Side-chain choices for a nanobody against a BFN domain protein

How can a binder cover exposed hydrophobic side chains when charged groups sit right beside them? Burying the former is usually favorable, but a charge stripped of water needs a new partner. This site on a BFN domain-containing protein from Nitrososphaerota mixes both across its strands and loops.

The target sequence is: MLGREDEYVSARISYVGFVDQVGLEGVVILKAEDGREFPMRAFSGEVARHISRFQEGDKGAIPTIYNLVEEIAAMADLMLTEVRVYQSGTVLRANLYFQGRKGEIVLRNYRASDSIALASYYDTPIKVRKSLFEEALEH

The starting nanobody is: QLQLVESGGGLVQAGGSLRLSCTASGSADDYGWFRQGPGKEREFVAVIFVDVGFTYYVDSVKGRFTISRDNAKNTLYLQMNSLKSEDTAVYYCAARGGGGIFFAYWGKGTRVTVSS

Here is the predicted structure of the unmutated complex.
Amino acid sequence: MLGREDEYVSARISYVGFVDQVGLEGVVILKAEDGREFPMRAFSGEVARHISRFQEGDKGAIPTIYNLVEEIAAMADLMLTEVRVYQSGTVLRANLYFQGRKGEIVLRNYRASDSIALASYYDTPIKVRKSLFEEALEH
Amino acid sequence: QLQLVESGGGLVQAGGSLRLSCTASGSADDYGWFRQGPGKEREFVAVIFVDVGFTYYVDSVKGRFTISRDNAKNTLYLQMNSLKSEDTAVYYCAARGGGGIFFAYWGKGTRVTVSS
């Protein structure tokens, strides 16, 4: 069961880039609305490149899988409205919140990196578990 | 289990400098400094990804603080220059493995007090 609403905080992407010369690995820094930041190292260079393009407003030069998701969702009268990022064991997962005609539909347990990129594509809110900014898992 | 021990905290005048050290009992992929000021939640300060040399700092310390590592000594440093009263906090060294997402290993902290 996911935590209560007050266990998530709104966040935005404050930095996206590469950690290596060739651009094989990306990094994303999430910034909570209270100013705290968290460095995420779970992004491929390709995903980081897409996020960078989307933040610069380039969504349509050559269609990608993100455009495909939006097109298919629109055909079903669904719009992505929120992405929630949480930990599952040692990895980050995300749930995708779509608004439809009959209410909200939640698609669960996707990769955090892909989901954050999709949120960037849609320009939609990202929420993250508070623990990403405060505590590590204890072993 | 990785153990982290911070040192180098103390009392310093505003505008001054201080270097914090963190000795690790082994190796990890990512190291960071966090701090907790009076009545505040713990917050991220700086990170270094050892394998690629990537560093990142929160805006409030950019240009004043430098994170670095001496691999031969398994020691992480935080050079703090141009200190402000707002930098007063307990500073924590933290580490995570390459497969981990969260900083799982923490030191007990070292206190830094910046006085006028």

Numbering is sequential along each chain and follows no antibody scheme. All structures and outcomes here are computed, reflecting how a prediction rates the interface, and none is measured. Each step mutates the template, meaning the best design so far.

Step 1 combines Phe49Tyr and Phe102Arg, and the modelled interface deteriorates. In the template, binder Phe49 lies against target Val19, Val27 and Arg41, while binder Phe102 sits among target Gln87, Leu92, Leu132, Ala136 and Leu137. A hydroxyl and a charge may be unwelcome in these largely nonpolar surroundings, but the variant has no reliable pose and the mutations cannot be judged separately.

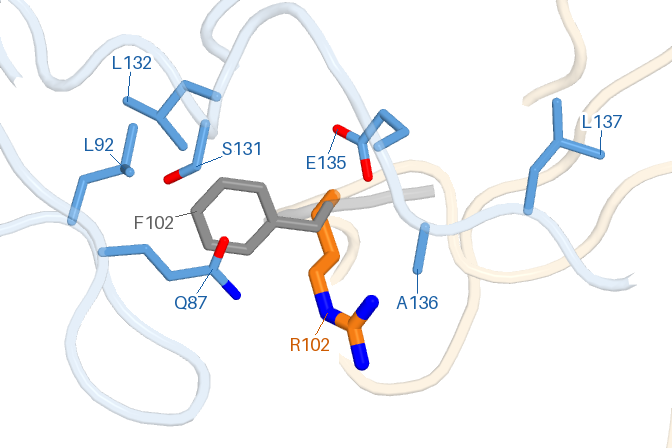
Phe102Arg near target Leu92, Leu132 and Leu137, with the old side chain gray, the new one orange and target residues blue. The close-ups each come from a single predicted structure, whose polar contacts are dashed; a bond that most other predictions lack is treated as absent in the text.

Step 2, Ile101Ser, is predicted to be severely damaging. Binder Ile101 rests on the hydrophobic strand residues Phe38, Val91 and Leu92 of the target. The variant cannot be placed confidently, though a small polar side chain plausibly suits this patch poorly.

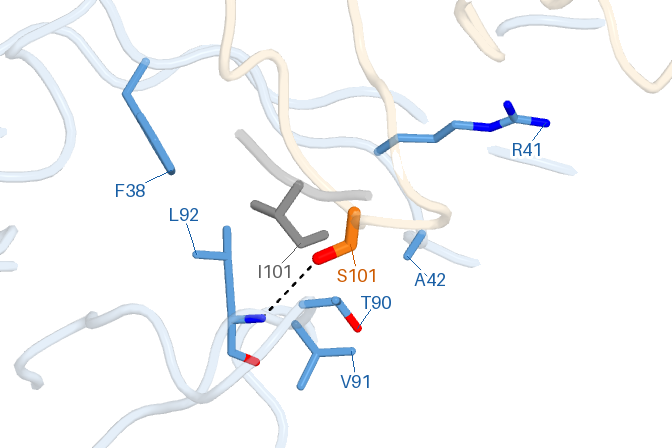
Ile101Ser beside target Phe38, Val91 and Leu92.

With Val52Ile and Phe102Tyr in step 3, the modelled interface deteriorates sharply. Binder Val52 touches target Val19, and isoleucine adds bulk there, while tyrosine brings a hydroxyl toward the target leucines around binder position 102. Either could be responsible, and the new contacts are uncertain.

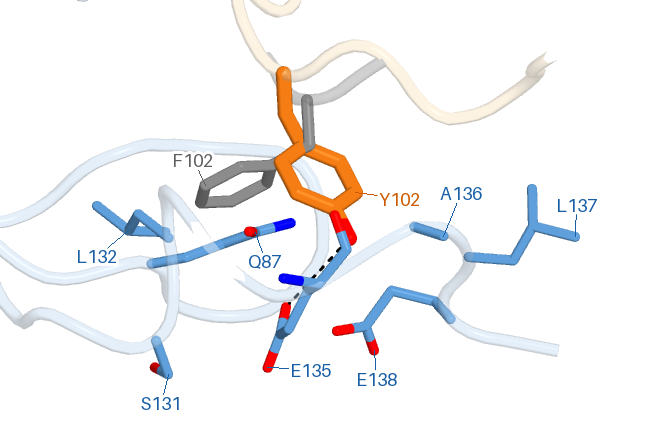
Phe102Tyr beside target Gln87, Leu132, Ala136 and Leu137.

Step 4 pairs Phe49Arg with Ile101Trp and is predicted to be highly damaging. One puts a charge where a ring covers target Val19 and Val27, and the other may crowd the patch around target Leu92. No dependable pose emerges to test either idea, and the starting design remains the template.

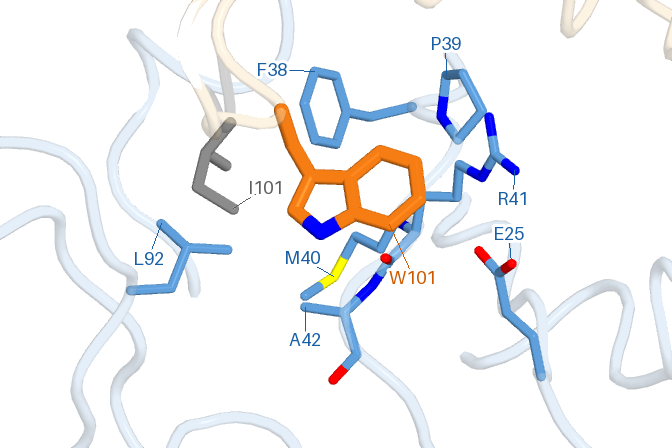
Ile101Trp beside target Phe38, Arg41 and Leu92.

Step 5 introduces Asp51Arg and Arg96Phe, and the modelled interface improves. Binder Asp51 forms a salt bridge with target Arg41. The arginine gives this up and engages a target loop, lying against Val19 and Asp20, hydrogen bonding to the backbone of Val19 and using its own backbone to bond with Gln21. At binder position 96, a hydrogen bond to the backbone of target Pro39 gives way to a ring resting on target Arg41.

Elsewhere, binder Tyr56 gains a hydrogen bond to target Ser14, while binder Phe49 and Phe54 lose some packing. The gains apparently outweigh these losses and the like charges of binder Arg51 and target Arg41, though neither mutation can be credited alone. Both enter the template.

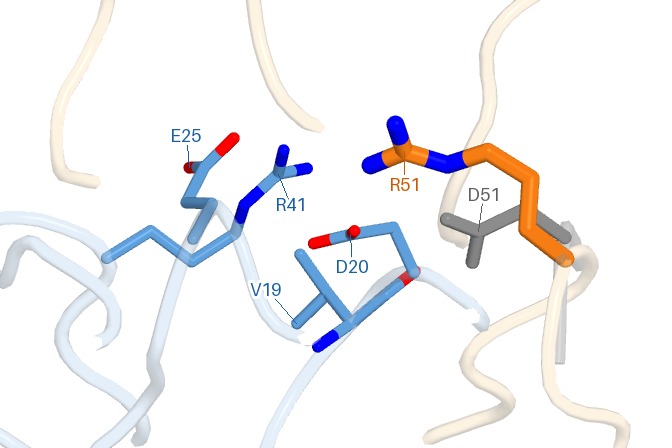
Asp51Arg beside target Val19, Asp20, Glu25 and Arg41.

Arg51Tyr, in step 6, is predicted to be very damaging. A rigid, neutral ring probably cannot reproduce the way flexible arginine both packs and hydrogen bonds along the target's Val19 loop, although the variant's position is unresolved.

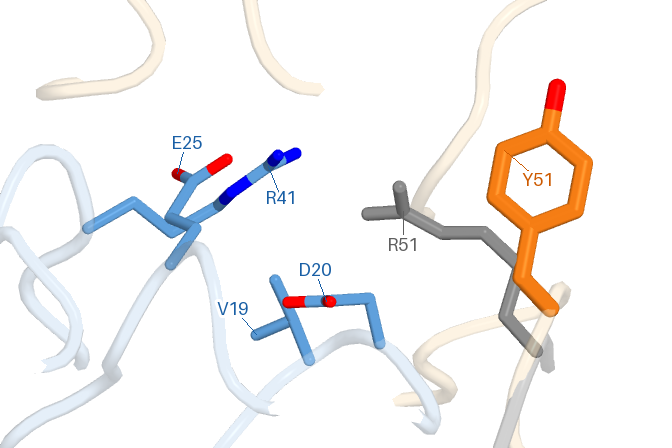
Arg51Tyr beside target Val19, Asp20, Glu25 and Arg41.

Step 7 makes Asp30Glu and Tyr56Ala, and the modelled interface deteriorates greatly. Binder Asp30 pairs with target Arg41, and glutamate keeps the charge but lengthens its reach. Binder Tyr56 lies against target Tyr15, Ile29 and Glu37 and hydrogen bonds to target Ser14 and Glu37. Alanine has neither the ring nor the hydroxyl for this, but paired mutations and an uncertain pose leave the cause open.

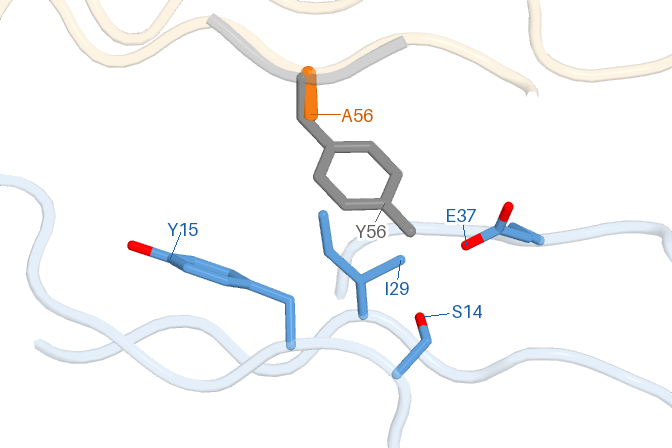
Tyr56Ala beside target Ser14, Tyr15, Ile29 and Glu37.

In step 8, Val52Leu is predicted to be strongly damaging. Leucine touches the same target residues as valine, namely Val19, Asp20 and Gln21, but the backbone of neighboring binder Arg51 loses its hydrogen bond to target Gln21. The longer side chain may nudge the loops out of register, although the contacts only partly explain so large an effect.

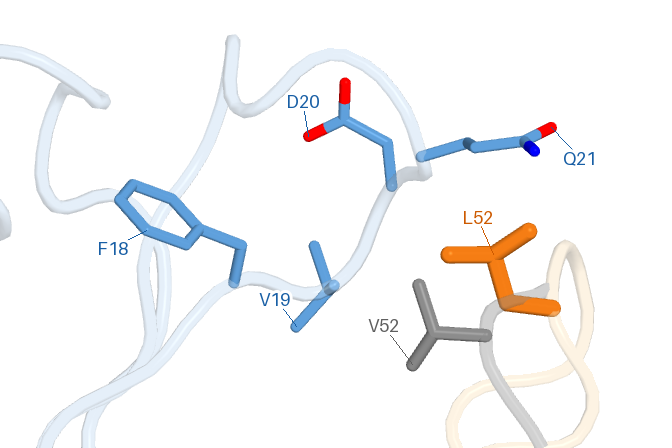
Val52Leu beside target Val19, Asp20 and Gln21.

Step 9 is Tyr56Phe, and the modelled interface deteriorates steeply. Only the hydroxyl is removed, yet the complex no longer has a trustworthy pose. This suggests that the hydrogen bonds to target Ser14 and Glu37 matter and that ring packing alone is insufficient.

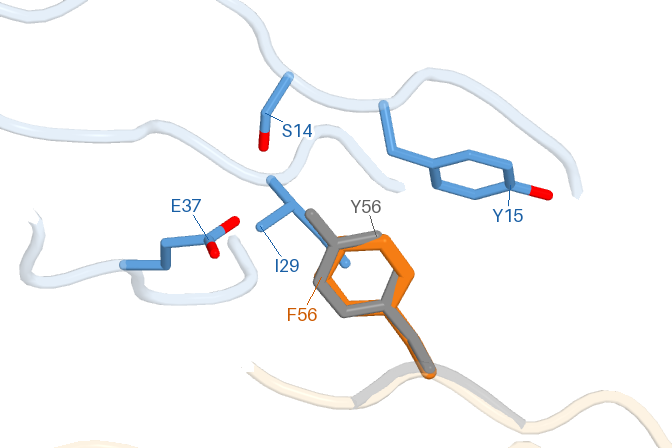
Tyr56Phe beside target Ser14, Tyr15, Ile29 and Glu37.

Step 10, Ile101Ala, is predicted to be advantageous. In the current template, isoleucine touches target Arg41, Ala42, Val91 and Leu92, and its backbone hydrogen bonds to that of Arg41. Alanine keeps this bond and the Leu92 contact, while the backbones of binder Gly97 and Gly100 gain hydrogen bonds to target Arg41. The smaller nonpolar side chain may let the loop settle closer, trading packing for hydrogen bonding. Ala101 joins the template.

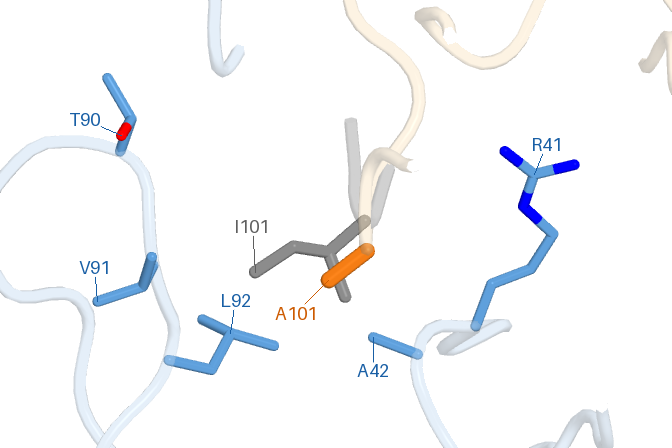
Ile101Ala beside target Arg41, Ala42, Val91 and Leu92.

With Ala101Tyr in step 11, the modelled interface deteriorates. Tyrosine restores packing against target Arg41, Ala42 and Val91, but binder positions 97, 100 and 101 lose their backbone hydrogen bonds to target Arg41. Binder Arg51 also loses a salt bridge with target Glu25. The ring seems to gain contact at the cost of displacing the loop.

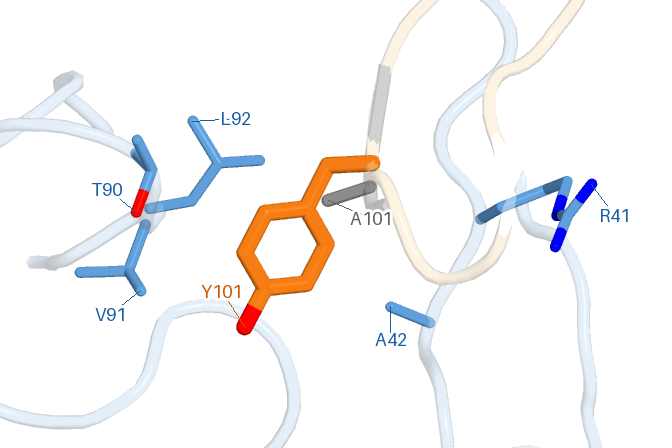
Ala101Tyr beside target Arg41, Ala42, Val91 and Leu92.

Tyr56Ile, in step 12, is predicted to be severely damaging. Isoleucine offers no flat ring for target Tyr15 and Ile29 and no hydroxyl for target Ser14 and Glu37. Its placement is uncertain, but the result agrees with the alanine and phenylalanine variants in suggesting that hydrophobicity is not enough here.

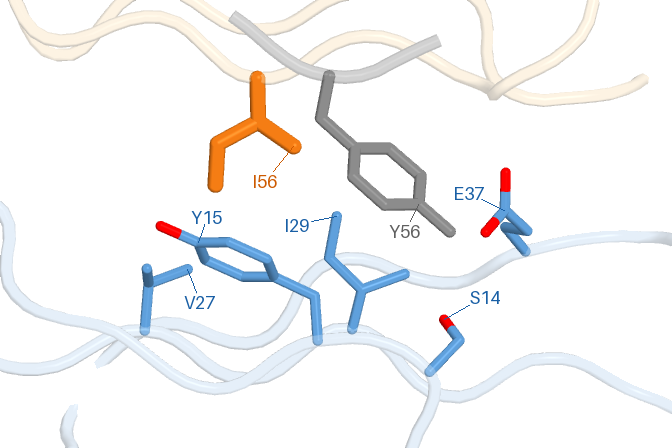
Tyr56Ile beside target Ser14, Tyr15, Ile29 and Glu37.

Step 13 combines Phe54Ile and Gly98Asp, and the modelled interface improves. Binder Phe54 leans on target Tyr15, whereas isoleucine only grazes target Tyr15 and Phe18. Binder residue 98 makes scant contact with target Arg41 before or after. A negative charge near that arginine might help, but the contacts do not explain the gain. Both mutations are carried forward.

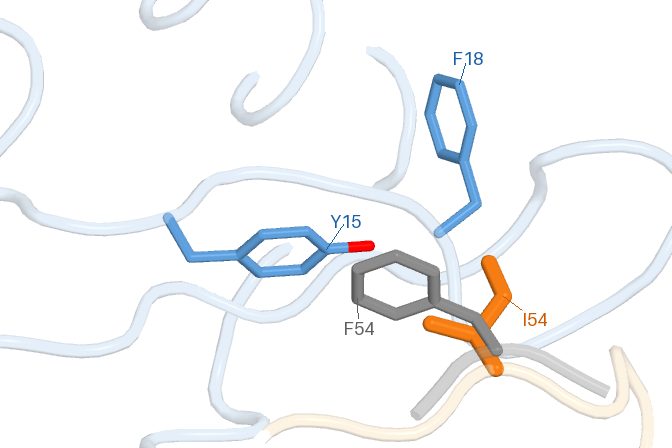
Phe54Ile beside target Tyr15 and Phe18.

Step 14, Ala101Ile, is predicted to be tolerated, with essentially no change. Isoleucine keeps the backbone bond to target Arg41 and adds packing against it, while binder Phe102 shifts from target Gln87 and Thr90 toward Leu132 and Ala136. Alanine's earlier advantage therefore seems to depend on the surrounding sequence. The template keeps Ala101.

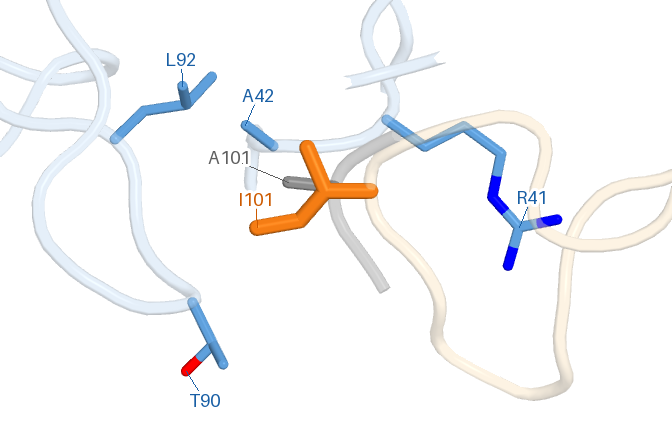
Ala101Ile beside target Arg41, Ala42, Thr90 and Leu92.

In step 15, Ala101Leu and Phe102Ala together make the modelled interface deteriorate. Leucine lies against target Thr90, Val91 and Leu92 but loses the backbone bond to target Arg41. Alanine at binder position 102 still touches target Phe38 and gives up the ring's contacts with target Gln87, Thr90 and Leu92. Either loss could account for the result, and neither mutation is kept.

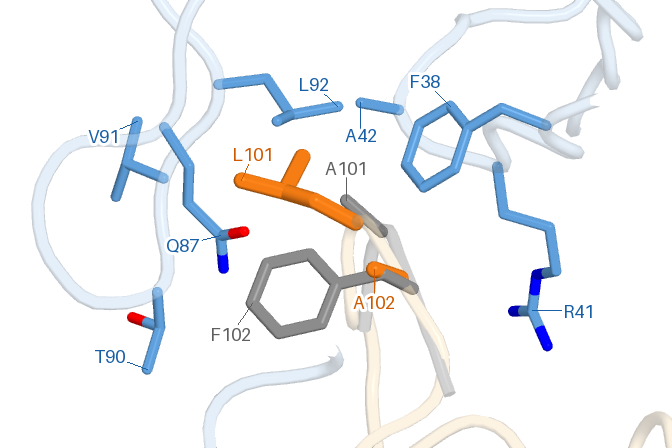
Ala101Leu and Phe102Ala beside target Phe38, Arg41, Gln87, Thr90 and Leu92.

The best design of the series is the template from step 13, which carries Asp51Arg, Phe54Ile, Arg96Phe, Gly98Asp and Ile101Ala. Its interface is predicted with confidence and ranks far above that of the start.

Its sequence is: QLQLVESGGGLVQAGGSLRLSCTASGSADDYGWFRQGPGKEREFVAVIFVRVGITYYVDSVKGRFTISRDNAKNTLYLQMNSLKSEDTAVYYCAAFGDGGAFFAYWGKGTRVTVSS

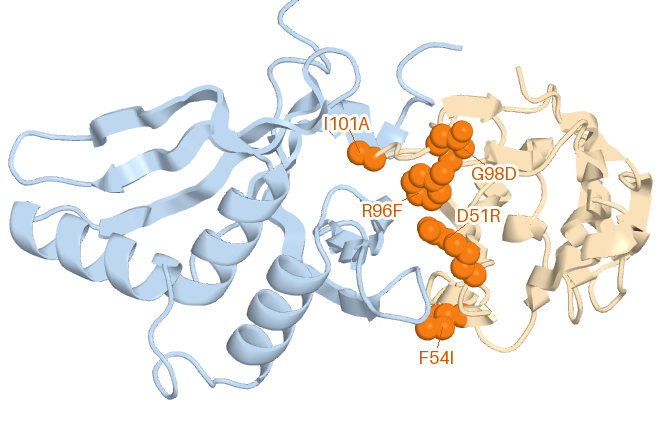
The whole final complex, with the target pale blue, the binder pale orange and the side chains that differ from the start as orange spheres.

The predictions favor a binder that surrounds target Arg41, here with salt bridges from binder Asp29 and Asp30, the ring of Phe96, and backbone hydrogen bonds from positions 97, 100 and 101. Binder position 101 does best with alanine or isoleucine, nonpolar residues that can preserve its backbone bond. Serine and tyrosine fare poorly there, as do the paired mutations containing leucine or tryptophan.

On the target's strands, the predictions favor tyrosine at binder position 56, with both ring and hydroxyl. Along the target loop from Val19 to Gln21, they favor binder Arg51 for packing and hydrogen bonding, with a compact valine at 52. Binder Phe49 covers target Val19 and Val27, and binder Phe102 covers target Phe38 and Leu92. Both rings appear worth keeping, although each is replaced only alongside another mutation. The changes to avoid are those expected to put polar groups on these hydrophobic patches, remove the hydroxyl at binder position 56, or add bulk that costs backbone hydrogen bonds.